Side-chain replacements in a minibinder against the nitrate reductase delta subunit

Target, from the nitrate reductase delta subunit of Pseudomonadota: MKDSQQQQLYRCFSDLLDYPTQNLVEQTGTCVDLLKRDYPQAAEKMASFLKFAESTPLGRLEEIYTGTFDINPACHIFAGHLLFGESFKRGAFMARLEEEYQKQGFDAKKELADHIPVLFNFLCTLEPDDSLANDLISECLLPVFQKMNDNFEDNSSNPYVPVLRSALIVLQN

Starting minibinder, 69 residues: HEEERKLLEEVKEKLKKPSEEAVEELAEKFKKVVDDEGMVATVFSLIKKGFSPREILHQILLFLEDILR

Computed backbone of the complex, before any changes:
């Protein structure tokens, strides 16, 4: 069965919000093309990131990723941490995610269960109308992306802001 | 909290280029510096389960930030 447009977009966001590789320009271009019909405002924002990625050496892209997501306390790329901090609640959330991954035969490939790229890859395995997918979006990814986006001013020059804005637009649908 | 702050900066530096060697070094330092047995057990469990170096270093970072909060 072919993936839906939503599932293809979730795969793109998984790739784009993970540590950059030499494939970043191609991955971003695919995402822009997928967004154009139904999410033109998100496509415009993602096209901004595409231009940046096209003009930026991979080593610098890696530095920017690390500064944005790995070492910025406001933007660590772990949904349970963003929701609950380092608490019993994060531990319980991750355990529940691991349970659901196991039921679906989903392999998180030795990444933490609440790693946002992992969550998007897991969404790719669920039907778009699946109640678990809807719950993950409404209770986890939407509030998480709202928090991440709220930490950046409208005039921020961080190249990943357009990616975060684009993901929020798609998740709000 | 001077030792914890120094360790946090080391973890940030190693996150620029994660490696198994960095995990081994920083996990041992974490064990020596941090009193919380649950946090230490979590880090070493991730190592035993073969989690990626970036993920393990990130978990150490998150714990240190919580301690220093």
């Amino acid at each position: 069965m072919k993936d839906s447009q939503q599932q293809q977009l979730y795969r793109c966001f998984s790739d784009l919000l993970d540590y950059p590789t030499q494939n970043l320009v191609e991955q971003t271009g695919t995402c822009v093309d997928l967004l154009k019909r139904d999410y033109p405002q998100a496509a415009e924002k993602m096209a901004s990131f595409l231009k940046f990625a096209e003009s930026t050496p991979l080593g610098r892209l890696e530095e920017i990723y690390t500064g944005t997501f790995d070492i910025n306390p406001a933007c660590h790329i772990f949904a349970g941490h963003l929701l609950f901090g380092e608490s019993f609640k994060r531990g319980a959330f991750m355990a529940r995610l691991e349970e659901e991954y196991q039921k679906q035969g989903f392999d998180a490939k030795k990444e933490l269960a609440d790693h946002i790229p992992v969550l998007f890859n897991f969404l790719c395995t669920l039907e778009p109308d699946d109640s678990l997918a809807n719950d993950l979006i409404s209770e986890c990814l939407l509030p998480v992306f709202q928090k991440m986006n709220d930490n950046f001013e409208d005039n921020s020059s961080n190249p990943y802001v357009p990616v975060l804005r684009s993901a929020l637009i798609v998740l709000q649908n | 909290h001077e030792e914890e702050r120094k360790l946090l900066e080391e973890v940030k530096e190693k996150l620029k280029k994660p490696s198994e060697e960095a995990v081994e070094e920083l996990a041992e330092k974490f064990k020596k510096v941090v009193d919380d047995e649950g946090m230490v057990a979590t880090v070493f469990s991730l190592i035993k389960k073969g989690f990626s170096p970036r993920e393990i270093l990130h978990q150490i970072l998150l714990f240190l930030e919580d301690i220093l909060r």

The site on the target combined helical residues, including Asp70, Ile71, His81 and Arg90, with loops bearing Tyr19, Pro73, His76, Phe78, Glu86 and the stretch from Lys109 to Leu112. The binder met this mixed polar and hydrophobic surface mainly through its fourth helix, assisted by the preceding loop and by helices 1 and 3. All structures and binding outcomes came from computed predictions, not from measurement. Each variant was compared with the template, the best design up to that point.

The L46M variant was predicted to engage the target far less strongly than the starting design did. Leu46, in binder helix 3, had rested against target Leu112, whereas with methionine the complex could not be modelled reliably. The more flexible, unbranched side chain may have supported that contact less well.

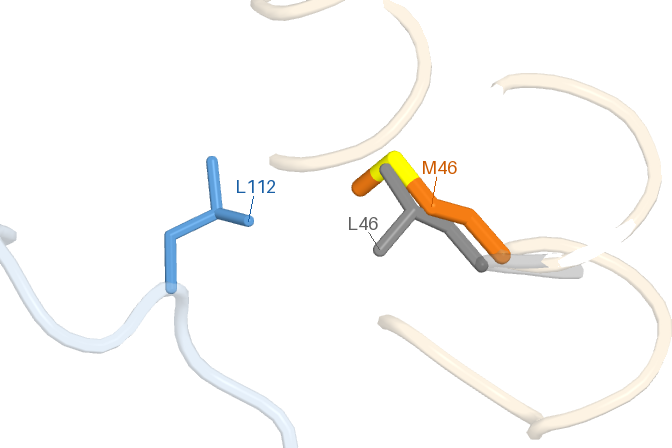
L46M beside target Leu112, with the old side chain in gray, the new one in orange and the target in blue. Dashes in these pictures mark polar contacts in a single prediction; the text goes by what most predictions agree on, which may be fewer bonds.

The F51K variant was classified as enhancing predicted affinity. In the binder loop, Phe51 had lain against target Lys110, Glu111 and Leu112. Lys51 kept the contact with Lys110 and formed hydrogen bonds to the backbone of target Lys109 and Glu111. A long side chain that donates to backbone carbonyls apparently suited this loop better than an aromatic ring, despite the lysines nearby. This variant became the template.

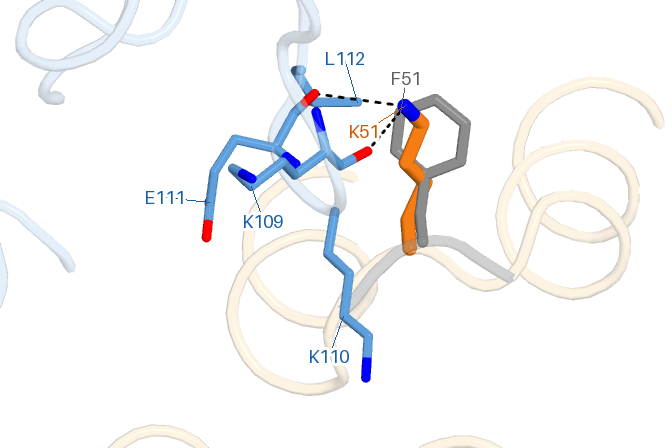
F51K with target Lys109, Lys110, Glu111 and Leu112.

Modelling E65Q suggested much poorer binding to the target. Glu65, in binder helix 4, had contacted target Pro73 and His76 and was hydrogen-bonded to the histidine; the variant had no dependable bound arrangement. Because glutamine retains nearly the same shape, the result pointed to a role for the negatively charged carboxylate.

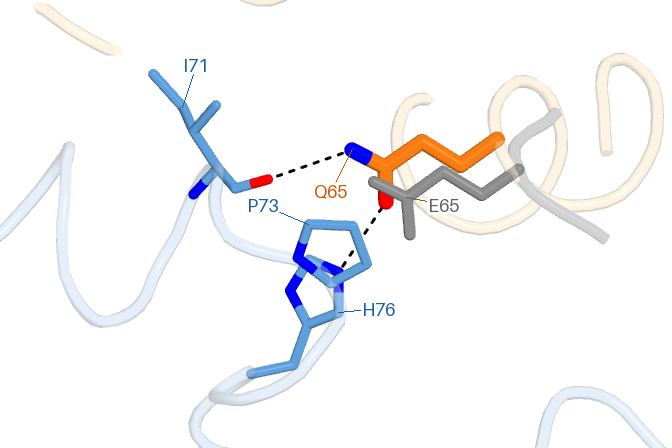
E65Q with target Ile71, Pro73 and His76.

After L61P, predicted binding was sharply reduced. Binder Leu61 had only grazed target Asp70, Ile71 and His76, yet its replacement left the binder's placement uncertain. Proline lacks the backbone amide hydrogen that a helix uses, so it probably distorted helix 4, which carried most of the interface.

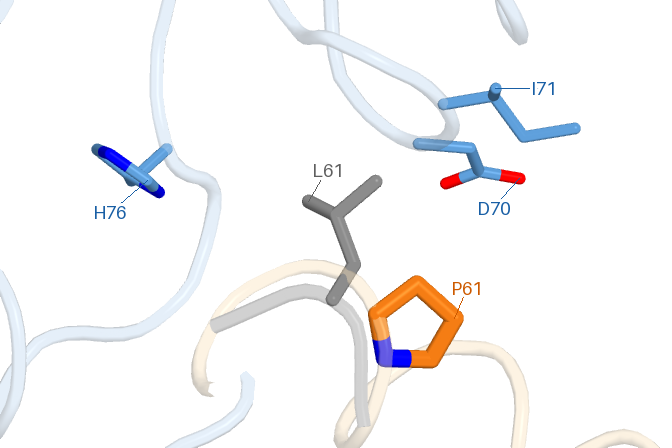
L61P with target Asp70, Ile71 and His76.

The Q59R variant was expected to bind far more weakly than the template. From binder helix 4, Gln59 had hydrogen-bonded to both Glu86 and Arg90 of the target, and no credible complex emerged with arginine. An amide can donate to an acid while accepting from a base. Arginine only donates, and its charge may also have been repelled by Arg90.

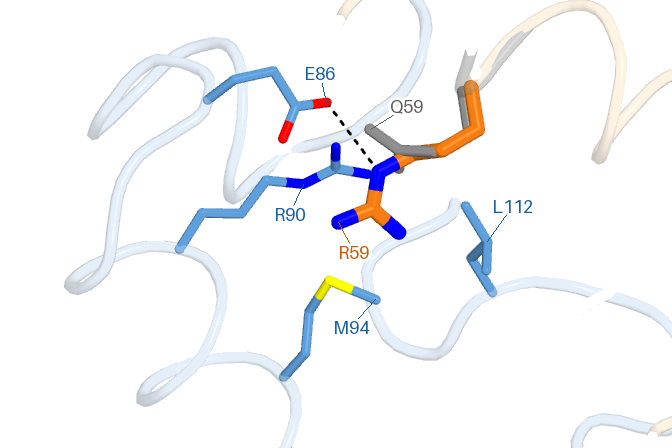
Q59R with target Glu86, Arg90, Met94 and Leu112.

The prediction classed E65D as strongly affinity-reducing. Aspartate preserved the charge of binder Glu65, but the contacts with target Pro73 and His76 gave way to an unresolved binding mode. Read alongside E65Q, this implied that charge alone was insufficient and that the carboxylate needed the full reach of glutamate.

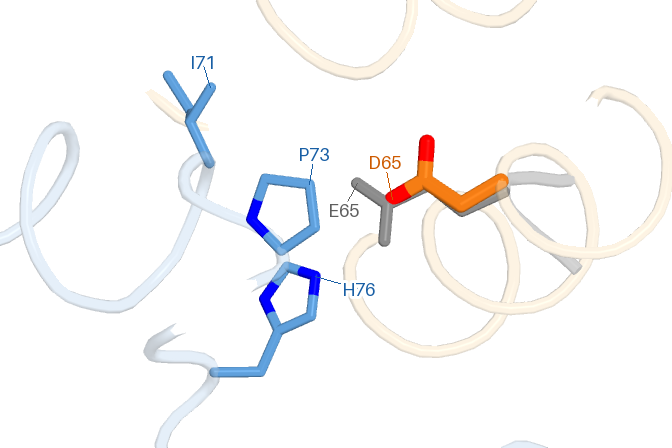
E65D with target Ile71, Pro73 and His76.

Evaluation of F63H indicated much poorer predicted binding. Phe63, in binder helix 4, had lain against target Glu86, which His63 scarcely reached. Although histidine can in principle pair with an acid, the larger, nonpolar phenyl ring seemed to cover this part of the surface better.

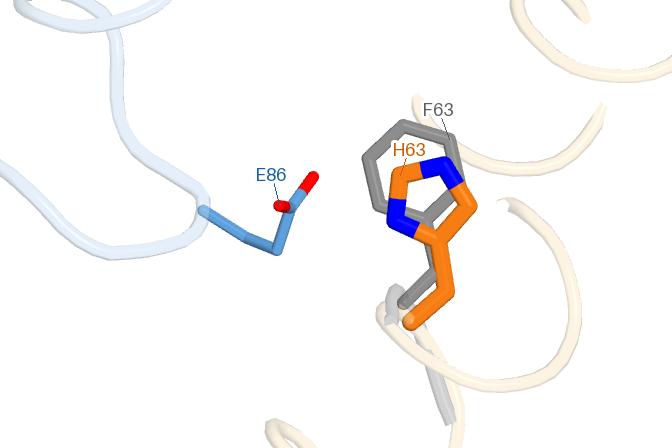
F63H beside target Glu86.

Computed binding fell steeply after H58Y. His58, in binder helix 4, had sat against target Asp70 and Phe78, with hydrogen bonds to the Asp70 backbone and to target His76. The tyrosine variant could not be positioned with confidence, perhaps because its longer aromatic side chain did not fit among these residues.

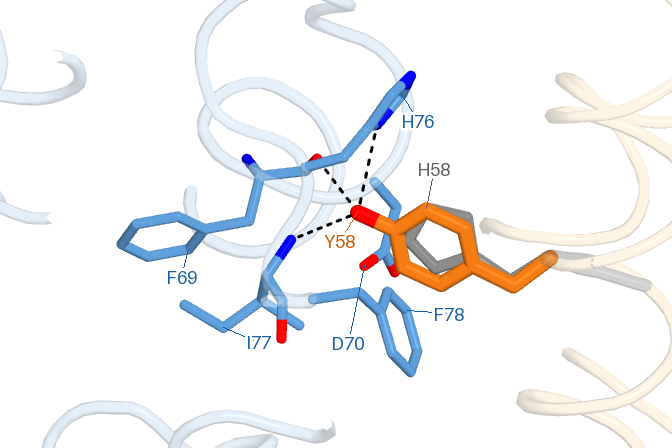
H58Y with target Phe69, Asp70, His76, Ile77 and Phe78.

The L46M variant, this time built on the template containing Lys51, was again predicted to engage the target far less strongly. Met46 still contacted target Leu112, but hydrogen bonds were lost from binder Lys51 to the backbone of target Glu111 and from binder Glu55 to that of Leu112. Methionine thus appeared to unsettle neighbouring interactions even while preserving its own.

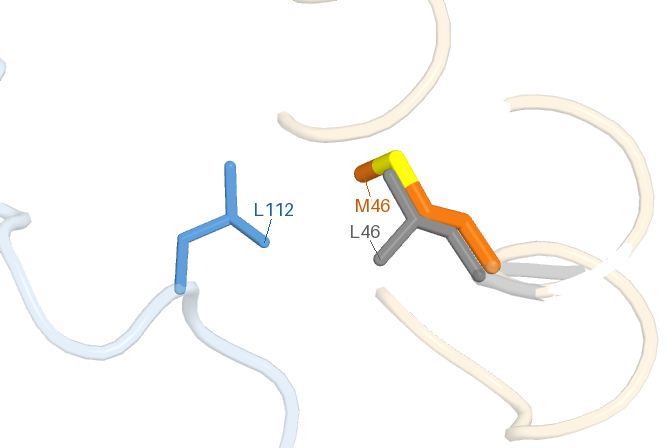
L46M beside target Leu112.

The L62Q replacement was classified as greatly reducing predicted affinity. Leu62, in binder helix 4, had nestled among target His76, Phe78, His81 and Glu86, and glutamine yielded no trustworthy model of the complex. An amide enclosed by these side chains would probably give up water without gaining adequate hydrogen bonds in return.

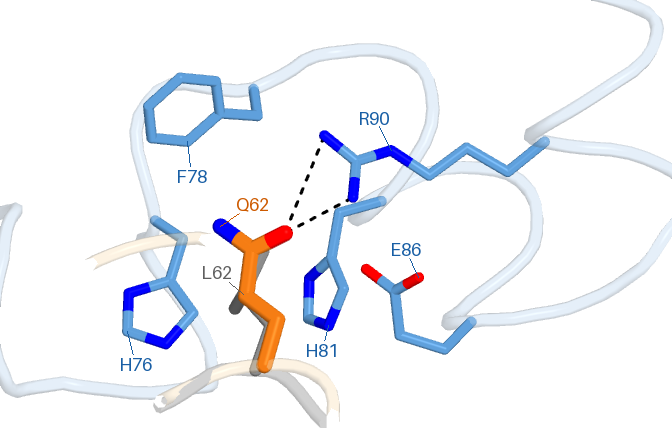
L62Q with target His76, Phe78, His81, Glu86 and Arg90.

Modelling E65L suggested a large loss of binding. Leucine offered a nonpolar surface for target Pro73 but could not reproduce the hydrogen bond from binder Glu65 to target His76, and no reliable interface was obtained. Hydrophobicity did not appear to substitute for the polar interaction.

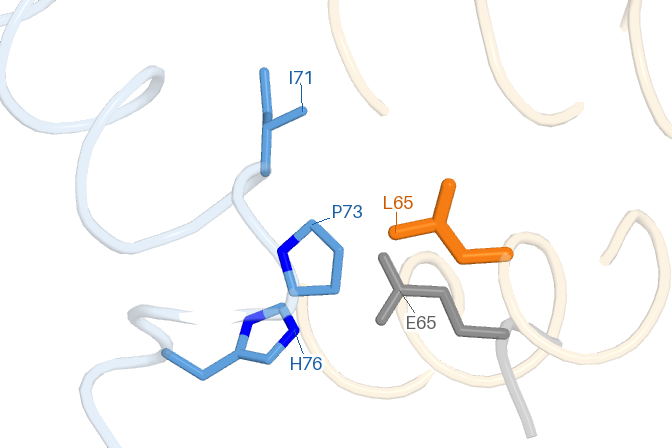
E65L with target Ile71, Pro73 and His76.

After H58L, predicted binding improved. Binder Leu58 retained the contacts with target Asp70 and Phe78 while giving up the histidine's hydrogen bonds to the Asp70 backbone and His76. Those bonds may have done little to repay the cost of burying a polar ring, whereas leucine could offer Phe78 a hydrophobic partner without the bulk of tyrosine. H58L joined F51K in the template.

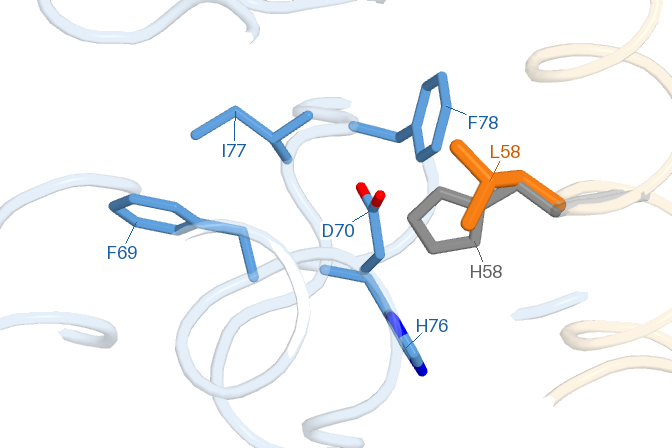
H58L with target Phe69, Asp70, His76, Ile77 and Phe78.

The E55T variant was predicted to engage the target more strongly than the template did. Glu55, in binder helix 4, had contacted target Phe78, Glu111 and Leu112 and bonded to the Leu112 backbone, but it held a negative charge close to Glu111. Thr55 instead hydrogen-bonded to Glu111 and still touched Leu112, while binder Leu62 picked up contact with Phe78. Exchanging repulsion for a hydrogen bond plausibly outweighed the interactions lost, and E55T was carried forward.

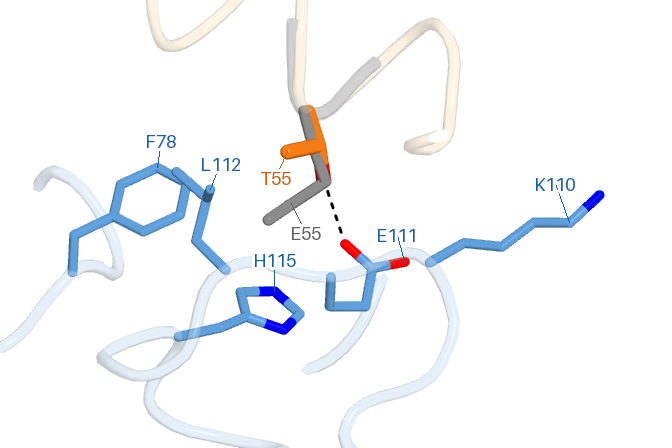
E55T with target Phe78, Lys110, Glu111, Leu112 and His115.

The prediction classed L58I as roughly affinity-neutral. Like leucine, binder Ile58 lay against target Asp70 and Phe78. Elsewhere, binder Leu15 gained contact with target Ile71, and binder Leu62 lost contact with Phe78. Either aliphatic isomer seemed adequate here, and the template kept Leu58.

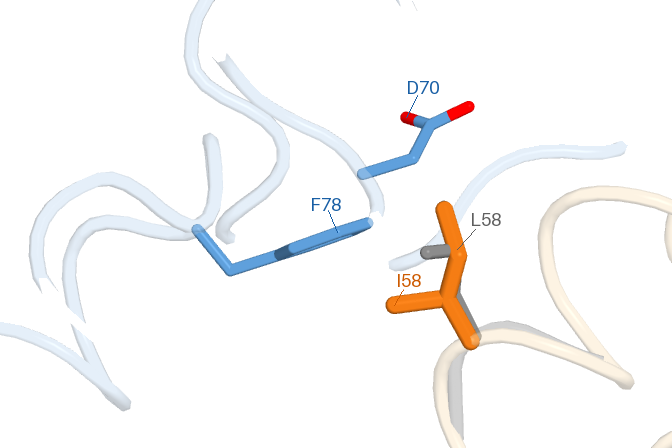
L58I with target Asp70 and Phe78.

Calculations on L62Y suggested much poorer binding. Binder Tyr62 still met target His76, Phe78 and His81 but no longer Glu86. Packing was also lost between binder Leu46 and target Leu112, and between binder Glu65 and target His76. Such dispersed losses were consistent with an oversized ring shifting the binder on the site.

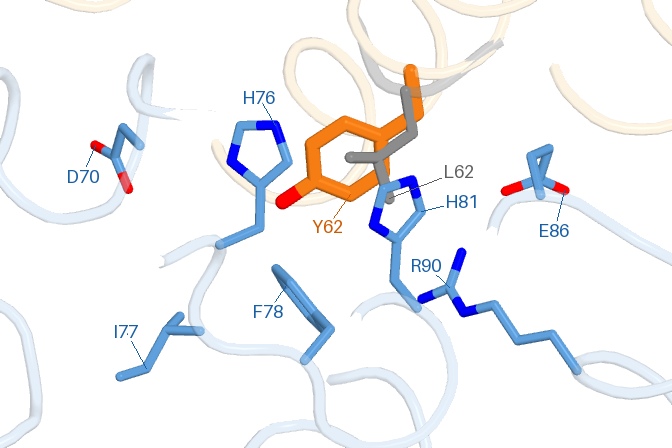
L62Y with target Asp70, His76, Ile77, Phe78, His81, Glu86 and Arg90.

Expected binding after E65H was greatly reduced. Binder His65 stayed against target Pro73 but lost both the packing and the hydrogen bond with target His76, and a new contact between binder Leu61 and target Ile71 did not compensate. As with the other replacements here, the likely cost was the pairing of glutamate with His76.

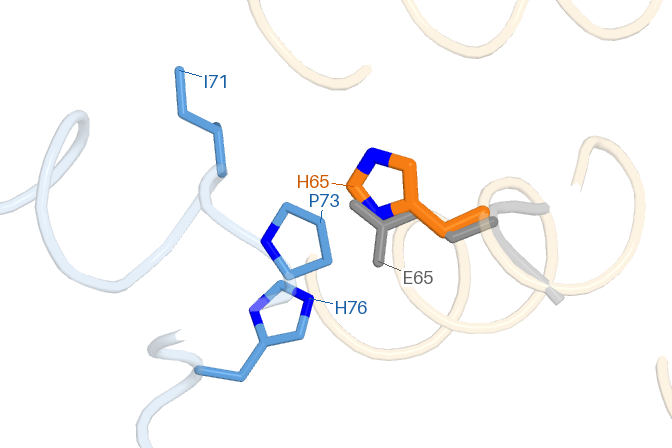
E65H with target Ile71, Pro73 and His76.

The L46Y variant was predicted to engage the target about as strongly as the template did. Tyr46 maintained the contact with target Leu112, although binder Lys51 lost its hydrogen bond to the backbone of target Lys109. Tolerance of this large ring argued against size as the difficulty with methionine, though the contacts did not fully explain the difference. Leu46 was retained.

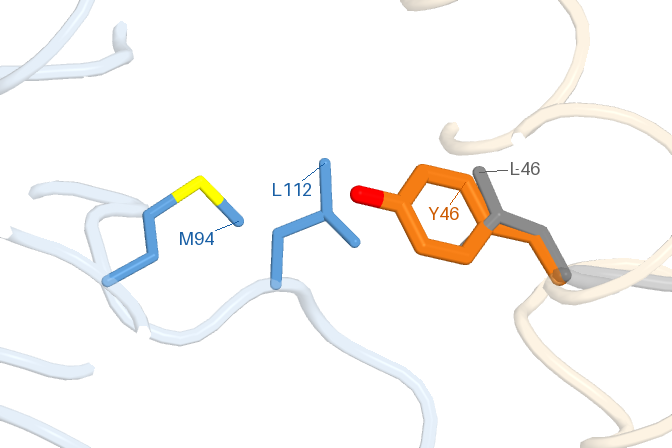
L46Y with target Met94 and Leu112.

The best design overall combined F51K, E55T and H58L. It was predicted to bind far better than the starting design, and its interface was modelled with confidence.

Final sequence: HEEERKLLEEVKEKLKKPSEEAVEELAEKFKKVVDDEGMVATVFSLIKKGKSPRTILLQILLFLEDILR

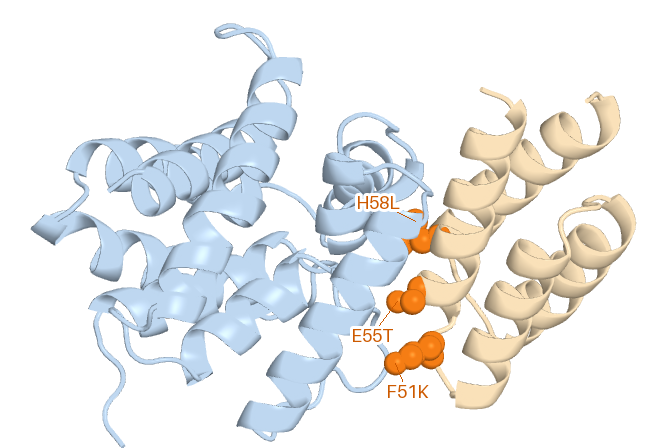
The final complex, with the target in pale blue, the binder in pale orange and the side chains introduced by F51K, E55T and H58L as orange spheres.

Taken together, the predictions favored a binder with an unbroken helix 4 that presented medium-sized aliphatic side chains around target Phe78: leucine or isoleucine at position 58 and leucine at 62. Around these, they favored glutamine at 59 to bridge target Glu86 and Arg90, phenylalanine at 63 against Glu86, and glutamate at 65 to reach target His76. The target loop from Lys109 to Leu112 was best matched by lysine at binder position 51, a small neutral hydrogen-bonding residue such as threonine at 55, and leucine or tyrosine at 46. Binder Arg54 formed a salt bridge with target Asp70, and binder Ser52 a backbone hydrogen bond with target Lys110, but neither position was varied.

The predictions disfavored an acidic side chain at binder position 55 next to target Glu111, arginine at 59, proline at 61, tyrosine at 58 or 62, glutamine at 62, histidine at 63 and methionine at 46. At position 65 they disfavored every replacement tried, even those that preserved the charge or the shape of glutamate.